# Single substitutions in a minibinder against a YraN family protein

The target is a YraN family protein from an unclassified Glaciecola.

Target sequence: MLSNQYLASNRGYTAEQKAKSYLEQHSLVFIEQNFKSKVSEIDLIMRDQEQLVFVEVKFRKNASHGSAAEQFTKSKRNKLEKAIYYYLLKNKLNAFHTSFRIDVVAIDAEKVNWIKNV

Starting minibinder: MRRRRRRLARLARLEREAQEALELFLRFMEDDADDDEDYEDWYRQADKAFDDYLSEFRKARRARREERRAR

The two are predicted to dock like this:
Amino acid sequence: MLSNQYLASNRGYTAEQKAKSYLEQHSLVFIEQNFKSKVSEIDLIMRDQEQLVFVEVKFRKNASHGSAAEQFTKSKRNKLEKAIYYYLLKNKLNAFHTSFRIDVVAIDAEKVNWIKNV
Amino acid sequence: MRRRRRRLARLARLEREAQEALELFLRFMEDDADDDEDYEDWYRQADKAFDDYLSEFRKARRARREERRAR
Repeated sequence: MLSNQYLASNRGYTAEQKAKSYLEQHSLVFIEQNFKSKVSEIDLIMRDQEQLVFVEVKFRKNASHGSAAEQFTKSKRNKLEKAIYYYLLKNKLNAFHTSFRIDVVAIDAEKVNWIKNV
Repeated sequence: MRRRRRRLARLARLEREAQEALELFLRFMEDDADDDEDYEDWYRQADKAFDDYLSEFRKARRARREERRAR
């Protein structure tokens, strides 16, 4: 019903939608986007069969260089991890019995680079 | 038999304790009101609660692995 509250182009909406569509084409199921917490935001939450996939969507600053995985610092990973555990608790999911991973999707114009299990 | 039951009971206790620590972390993440002037202090406490959770979680996970291998 409210799948698109604002279809007008704003705020990186296109890149996140592109990542979402790309992952759906690869058989991932969409769960939620833009889950916010005080420590970090989770861009996309998907499901790969029984495994939750928390996705960081990156825009490459320079199309000719750079690796999205190399931009995922230990500090940013720690904050994302806290947000993930907060998400699990909020959804009444037990961390011991919930399989999950973190993926990065780097988008540069029309090219998508999907880096799994970072 | 009785030894396995005791190991399973210990594992359940450790998992319950880790879950309780995680719920404390959740309360920090949800409980803070508006723009508290002590945001850095709140963040430090939330970070500590999360680290405590990780410590308990690792204990429980290690015990779970030992249970599987003891079979």

Nothing here was measured: all structures and outcomes are computational predictions.

## D31E

The D31E mutant scores about level with the starting design, which is kept. The substitution lengthens an acidic side chain in the binder's loop, but neither version has a reliable placement on the target, so there are no contacts to compare.

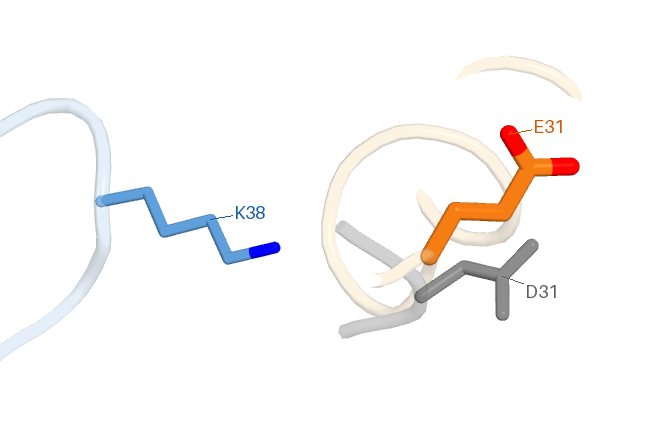
D31E near target Lys38, with the old side chain in gray, the new one in orange and target residues in blue. Each close-up shows one of several predicted models, with close polar atoms joined by dashes; the text goes by what most predictions agree on, which may be fewer bonds.

## L22F

Replacing Leu22 with phenylalanine in the binder's first helix gives a mutant that scores below the starting design. The docking remains uncertain with the larger, aromatic side chain, leaving the decline unexplained.

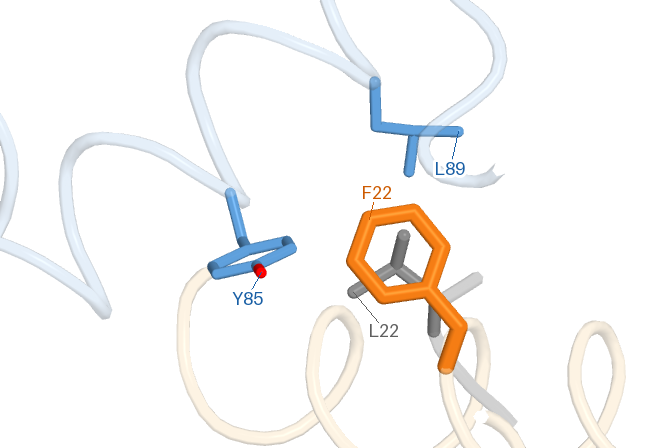
L22F beside target Tyr85 and Leu89.

## L22I

L22I also scores below the start. Isoleucine matches leucine in size but branches closer to the backbone, which helices generally favor less. Without a dependable model of the complex, no contact can be blamed.

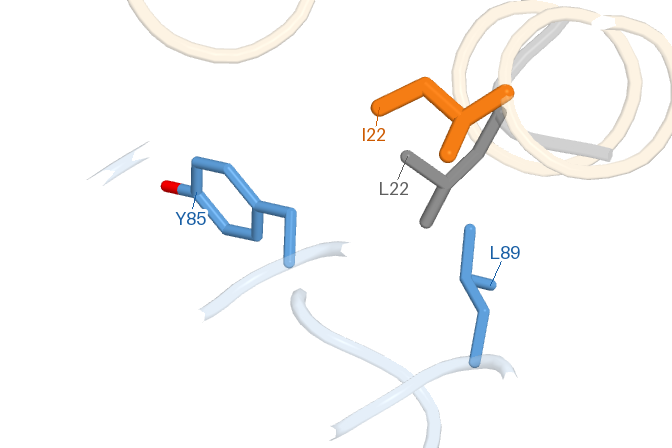
The L22I substitution, shown with target Tyr85 and Leu89.

## F50L

With F50L, in the binder's second helix, the design scores below the start. An aromatic ring gives way to a smaller aliphatic group, and the binder's position on the target is still unresolved.

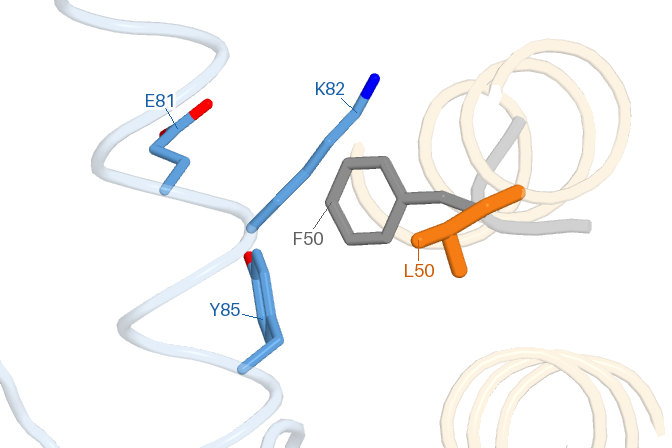
F50L with target Glu81, Lys82 and Tyr85.

## L26V

The L26V mutant scores above the start and becomes the best design so far. Leu26, in the binder's first helix, had no well-defined contacts, whereas Val26 rests against Tyr86 and Leu89 on a target helix. The shorter side chain may let the two helices settle together while still covering this hydrophobic patch.

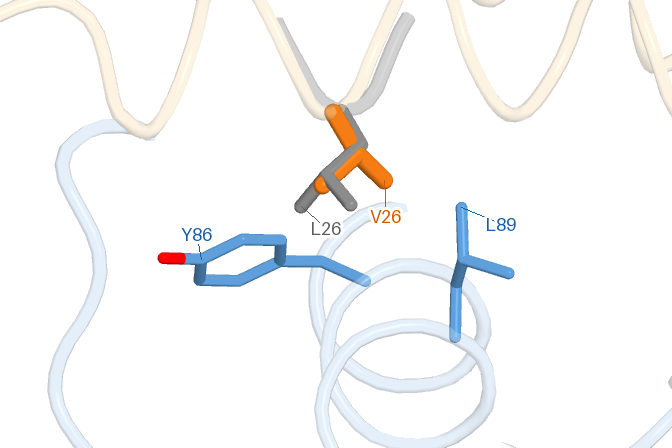
L26V next to target Tyr86 and Leu89.

## E15L

Added to L26V, E15L scores below the best design so far. Glu15, in the binder's first helix, lay against Phe96 in a target loop; with leucine, the complex is no longer confidently placed. A more hydrophobic residue evidently does not guarantee a better fit beside an aromatic ring.

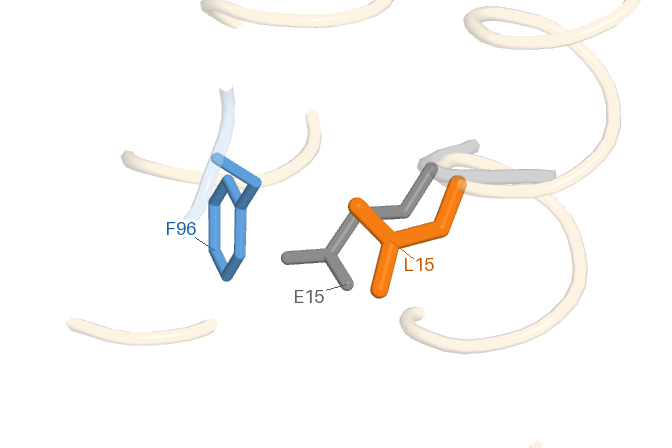
E15L and target Phe96.

## L54K

L54K scores far above the best design so far and is carried forward with L26V. In the binder's second helix, Leu54 leaned on target Tyr85, whereas Lys54 forms a salt bridge with target Glu81. Binder Trp42 also gains contact with target Val39, and binder Tyr43 meets target Lys79 and hydrogen-bonds to Lys82, although binder Glu23 stops packing against target Leu89. The charge pair plausibly fixes the register of the helix, helping these more distant contacts to form.

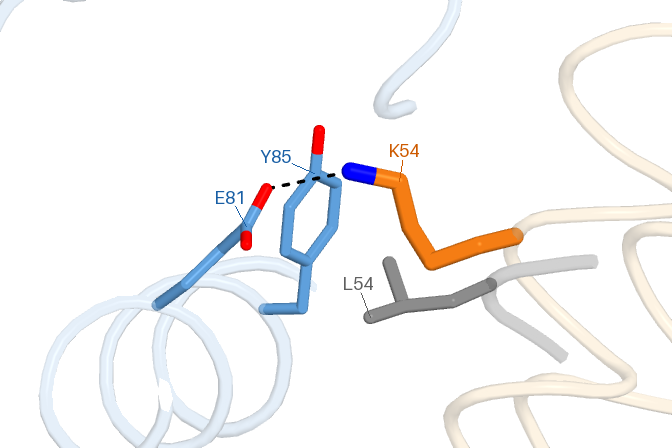
L54K alongside target Glu81 and Tyr85.

## Y53F

The Y53F mutant scores above L26V/L54K, making L26V/Y53F/L54K the best design so far. Both rings at this position in the binder's second helix lie against target Tyr85. The unchanged contact does not explain the gain, though removing the hydroxyl may avoid the cost of partly burying a polar group.

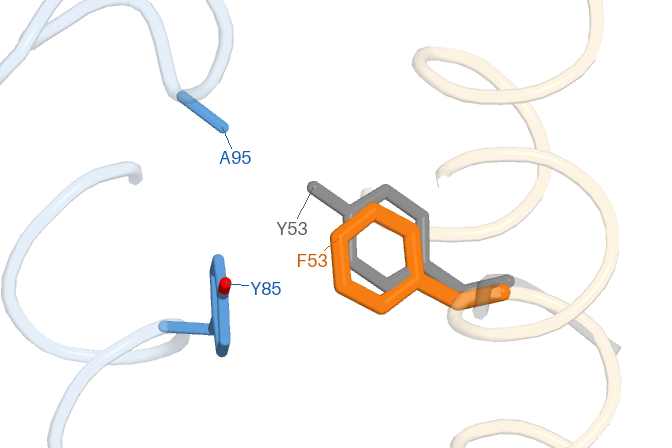
Y53F with target Tyr85 and Ala95.

## F25Y

Adding a hydroxyl through F25Y yields a mutant that scores below the best design so far. Phe25, in the binder's first helix, packs against target Lys82; tyrosine keeps that contact and hydrogen-bonds to the lysine's backbone. Binder Met29 gains packing and a backbone hydrogen bond with target Lys38. However, binder Tyr39 loses its hydrogen bond to the Lys38 backbone, and binder Trp42 and Asp47 lose packing against target Val39 and Lys82, respectively. Accommodating the hydroxyl may cost more than its bond returns.

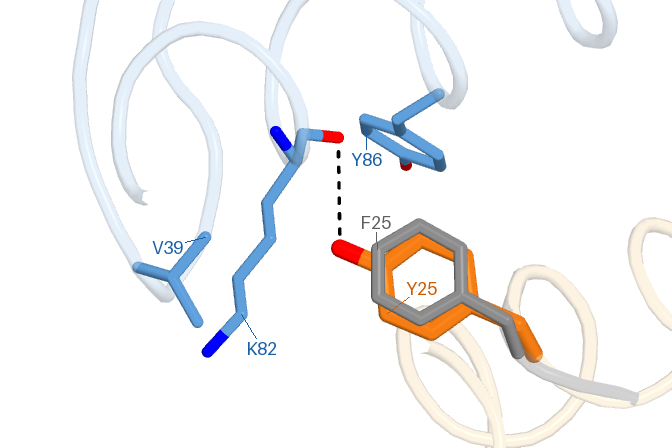
F25Y among target Val39, Lys82 and Tyr86.

## D47E

Although conservative, D47E scores below the best design so far. Asp47, in the binder's second helix, both packs against target Lys82 and forms a salt bridge with it. Glutamate retains the bridge but exchanges the packing for a hydrogen bond to target Asn78. Binder Glu30 gains a salt bridge with target Lys90, while binder Asp31 and Tyr39 lose their hydrogen bonds to target Lys38. The longer side chain may shift the binder away from that loop.

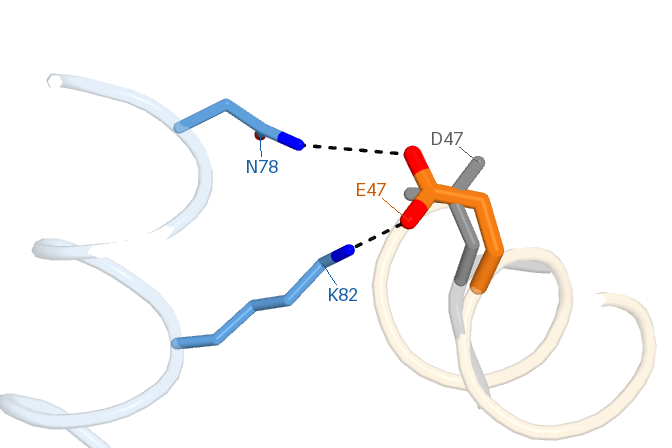
D47E near target Asn78 and Lys82.

## E15N

The E15N mutant scores below the best design so far. Asparagine touches target Phe96 as glutamate did, so the contacts offer no explanation. Like leucine earlier, it removes a negative charge and shortens the side chain, and either change could matter.

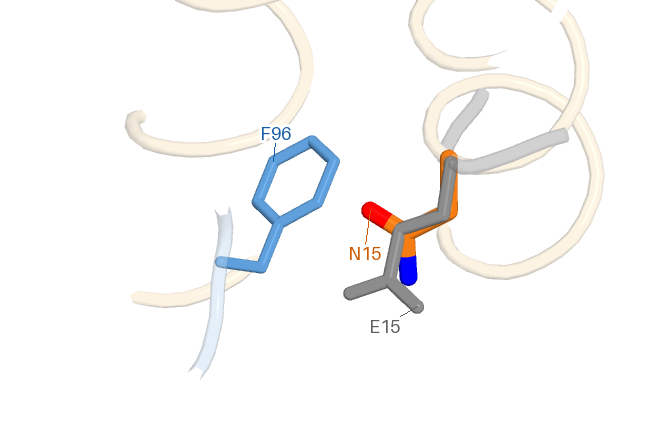
E15N beside target Phe96.

## L22F

Introduced now into L26V/Y53F/L54K, L22F scores far below the best design so far. Leucine and phenylalanine both contact target Tyr85 and Leu89, so no partner is lost. Together with the earlier phenylalanine and isoleucine mutants, this suggests that the site depends on leucine's particular shape as well as its hydrophobicity.

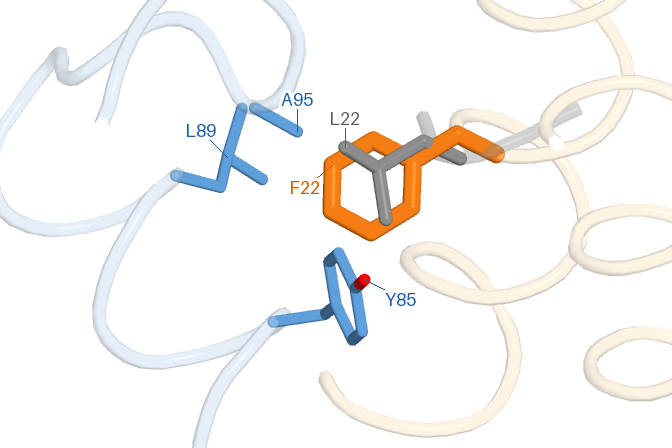
L22F with target Tyr85, Leu89 and Ala95.

## Y39W

With Y39W, in the binder's second helix, the design scores below the best design so far. Tyr39 hydrogen-bonds to the backbone of target Lys38, whereas tryptophan makes no persistent contact with the target. Binder Met29 gains a backbone hydrogen bond to Lys38, but binder Asp47 loses its packing against target Lys82. The indole probably cannot place a polar group where the tyrosine hydroxyl sat.

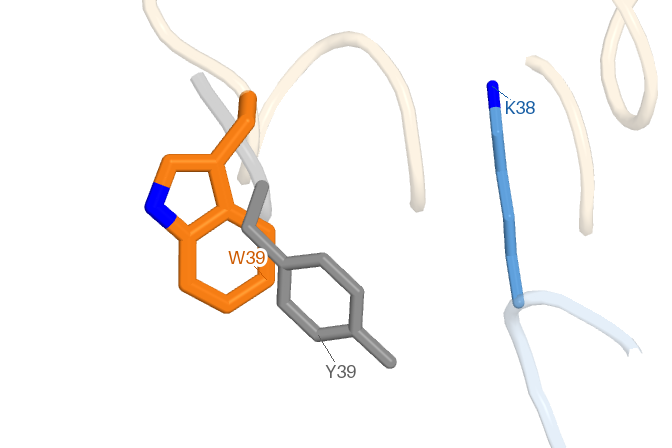
Y39W and target Lys38.

## F57L

F57L scores below the best design so far. Phe57, in the binder's second helix, covers target Ala95 and Phe96; leucine keeps Phe96 but trades Ala95 for Tyr85. Further away, binder Tyr39 loses its bond to target Lys38, and binder Trp42 and Asp47 lose packing against target Val39 and Lys82. The broad ring may help seat the whole helix.

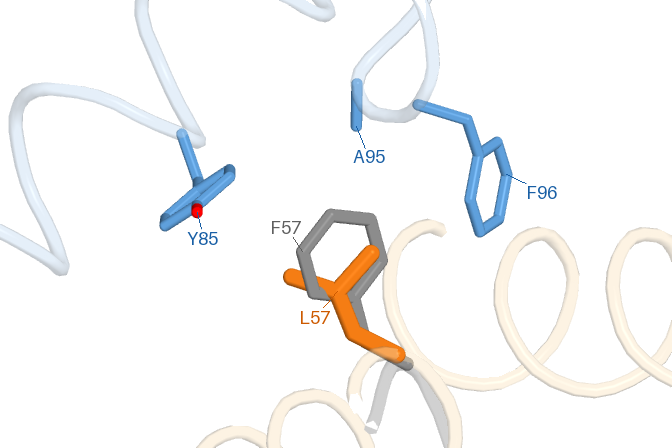
F57L next to target Tyr85, Ala95 and Phe96.

## D31E

In the L26V/Y53F/L54K background, D31E scores below the best design so far. Either acid in the binder's loop bonds to target Lys38 through its backbone, so the extra length adds no direct contact. Binder Met29 gains a backbone bond to Lys38, but binder Tyr39 loses its bond there, and binder Asp47 loses packing against target Lys82. A small rearrangement of the loop may be responsible.

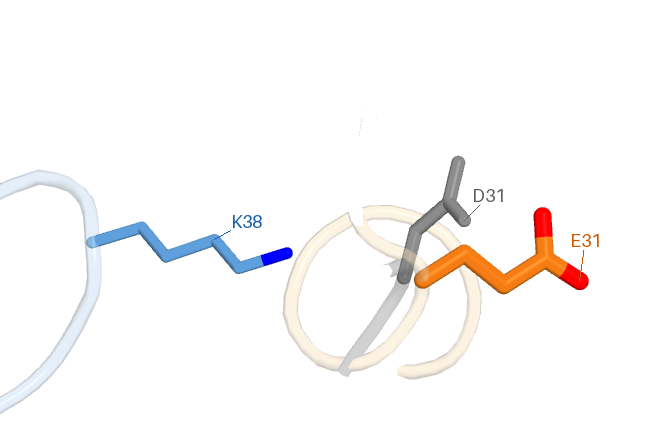
The D31E substitution, shown with target Lys38.

## F50W

Enlarging the ring through F50W gives a mutant that scores below the best design so far. Tryptophan preserves phenylalanine's contacts with target Glu81, Lys82 and Tyr85 and adds a hydrogen bond to target Asn78, while binder Met29 gains contact with target Lys38. Yet binder Leu22 parts from target Leu89, binder Trp42 from target Val39, and binder Tyr39 loses its bond to Lys38. Extra bulk at this central position may displace the surrounding contacts.

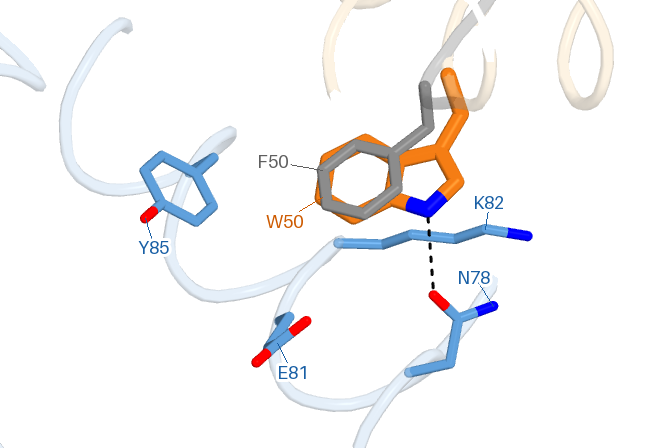
F50W among target Asn78, Glu81, Lys82 and Tyr85.

## E23M

The E23M mutant scores below the best design so far. At this position in the binder's first helix, methionine only grazes target Leu89, as glutamate did. Binder Tyr39 loses its bond to target Lys38, and binder Tyr43 and Asp47 lose packing against target Val39 and Lys82. The marginal local contact does not explain these distant losses.

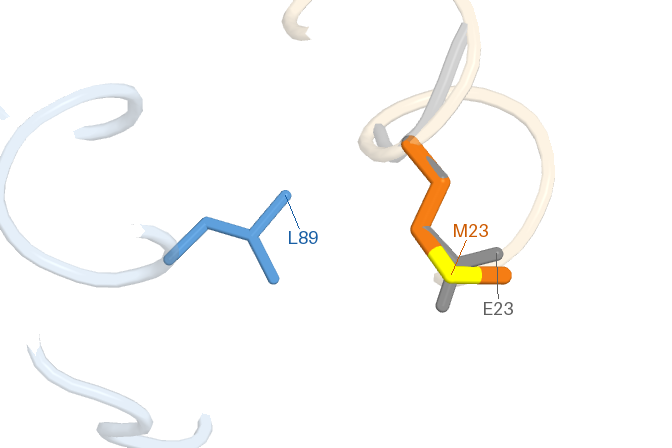
E23M beside target Leu89.

## What the predictions favor

The best design overall is L26V/Y53F/L54K, which scores far above the start and has a confidently predicted interface.

Final sequence: MRRRRRRLARLARLEREAQEALELFVRFMEDDADDDEDYEDWYRQADKAFDDFKSEFRKARRARREERRAR

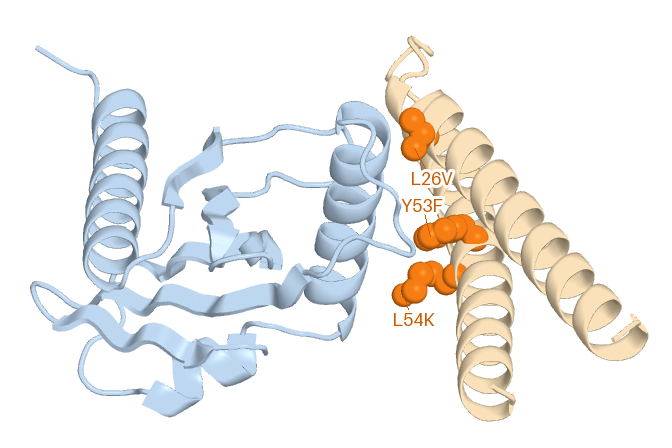
The final complex, with the target in pale blue, the binder in pale orange and the side chains that differ from the start as orange spheres.

Against the target helix, the predictions favor closely fitted hydrophobic side chains on the binder: Leu22 on Tyr85 and Leu89, a small Val26 on Tyr86 and Leu89, and phenylalanines at 25, 50 and 53 along Glu81, Lys82 and Tyr85. Complementary charges accompany this packing, with binder Lys54 paired to target Glu81 and the short binder Asp47 to target Lys82.

Two target loops complete the modelled site. Phe96 is met by binder Glu15 and the aromatic Phe57, both preferred to their tested replacements, along with Ala18, Ala60 and Arg61. Target Lys38 and Val39 are held by hydrogen bonds from binder Tyr39 and the Asp31 backbone, and by packing from binder Met29, Trp42 and Tyr43.

The predictions argue against larger rings at binder positions 22, 39 and 50, hydroxyls on the rings at 25 and 53, longer acids at 31 and 47, leucine in place of Phe50 or Phe57, and hydrophobic replacements for Glu15 or Glu23. They also caution against adding a hydrogen bond at the expense of existing contacts, particularly those with the target's Lys38 loop.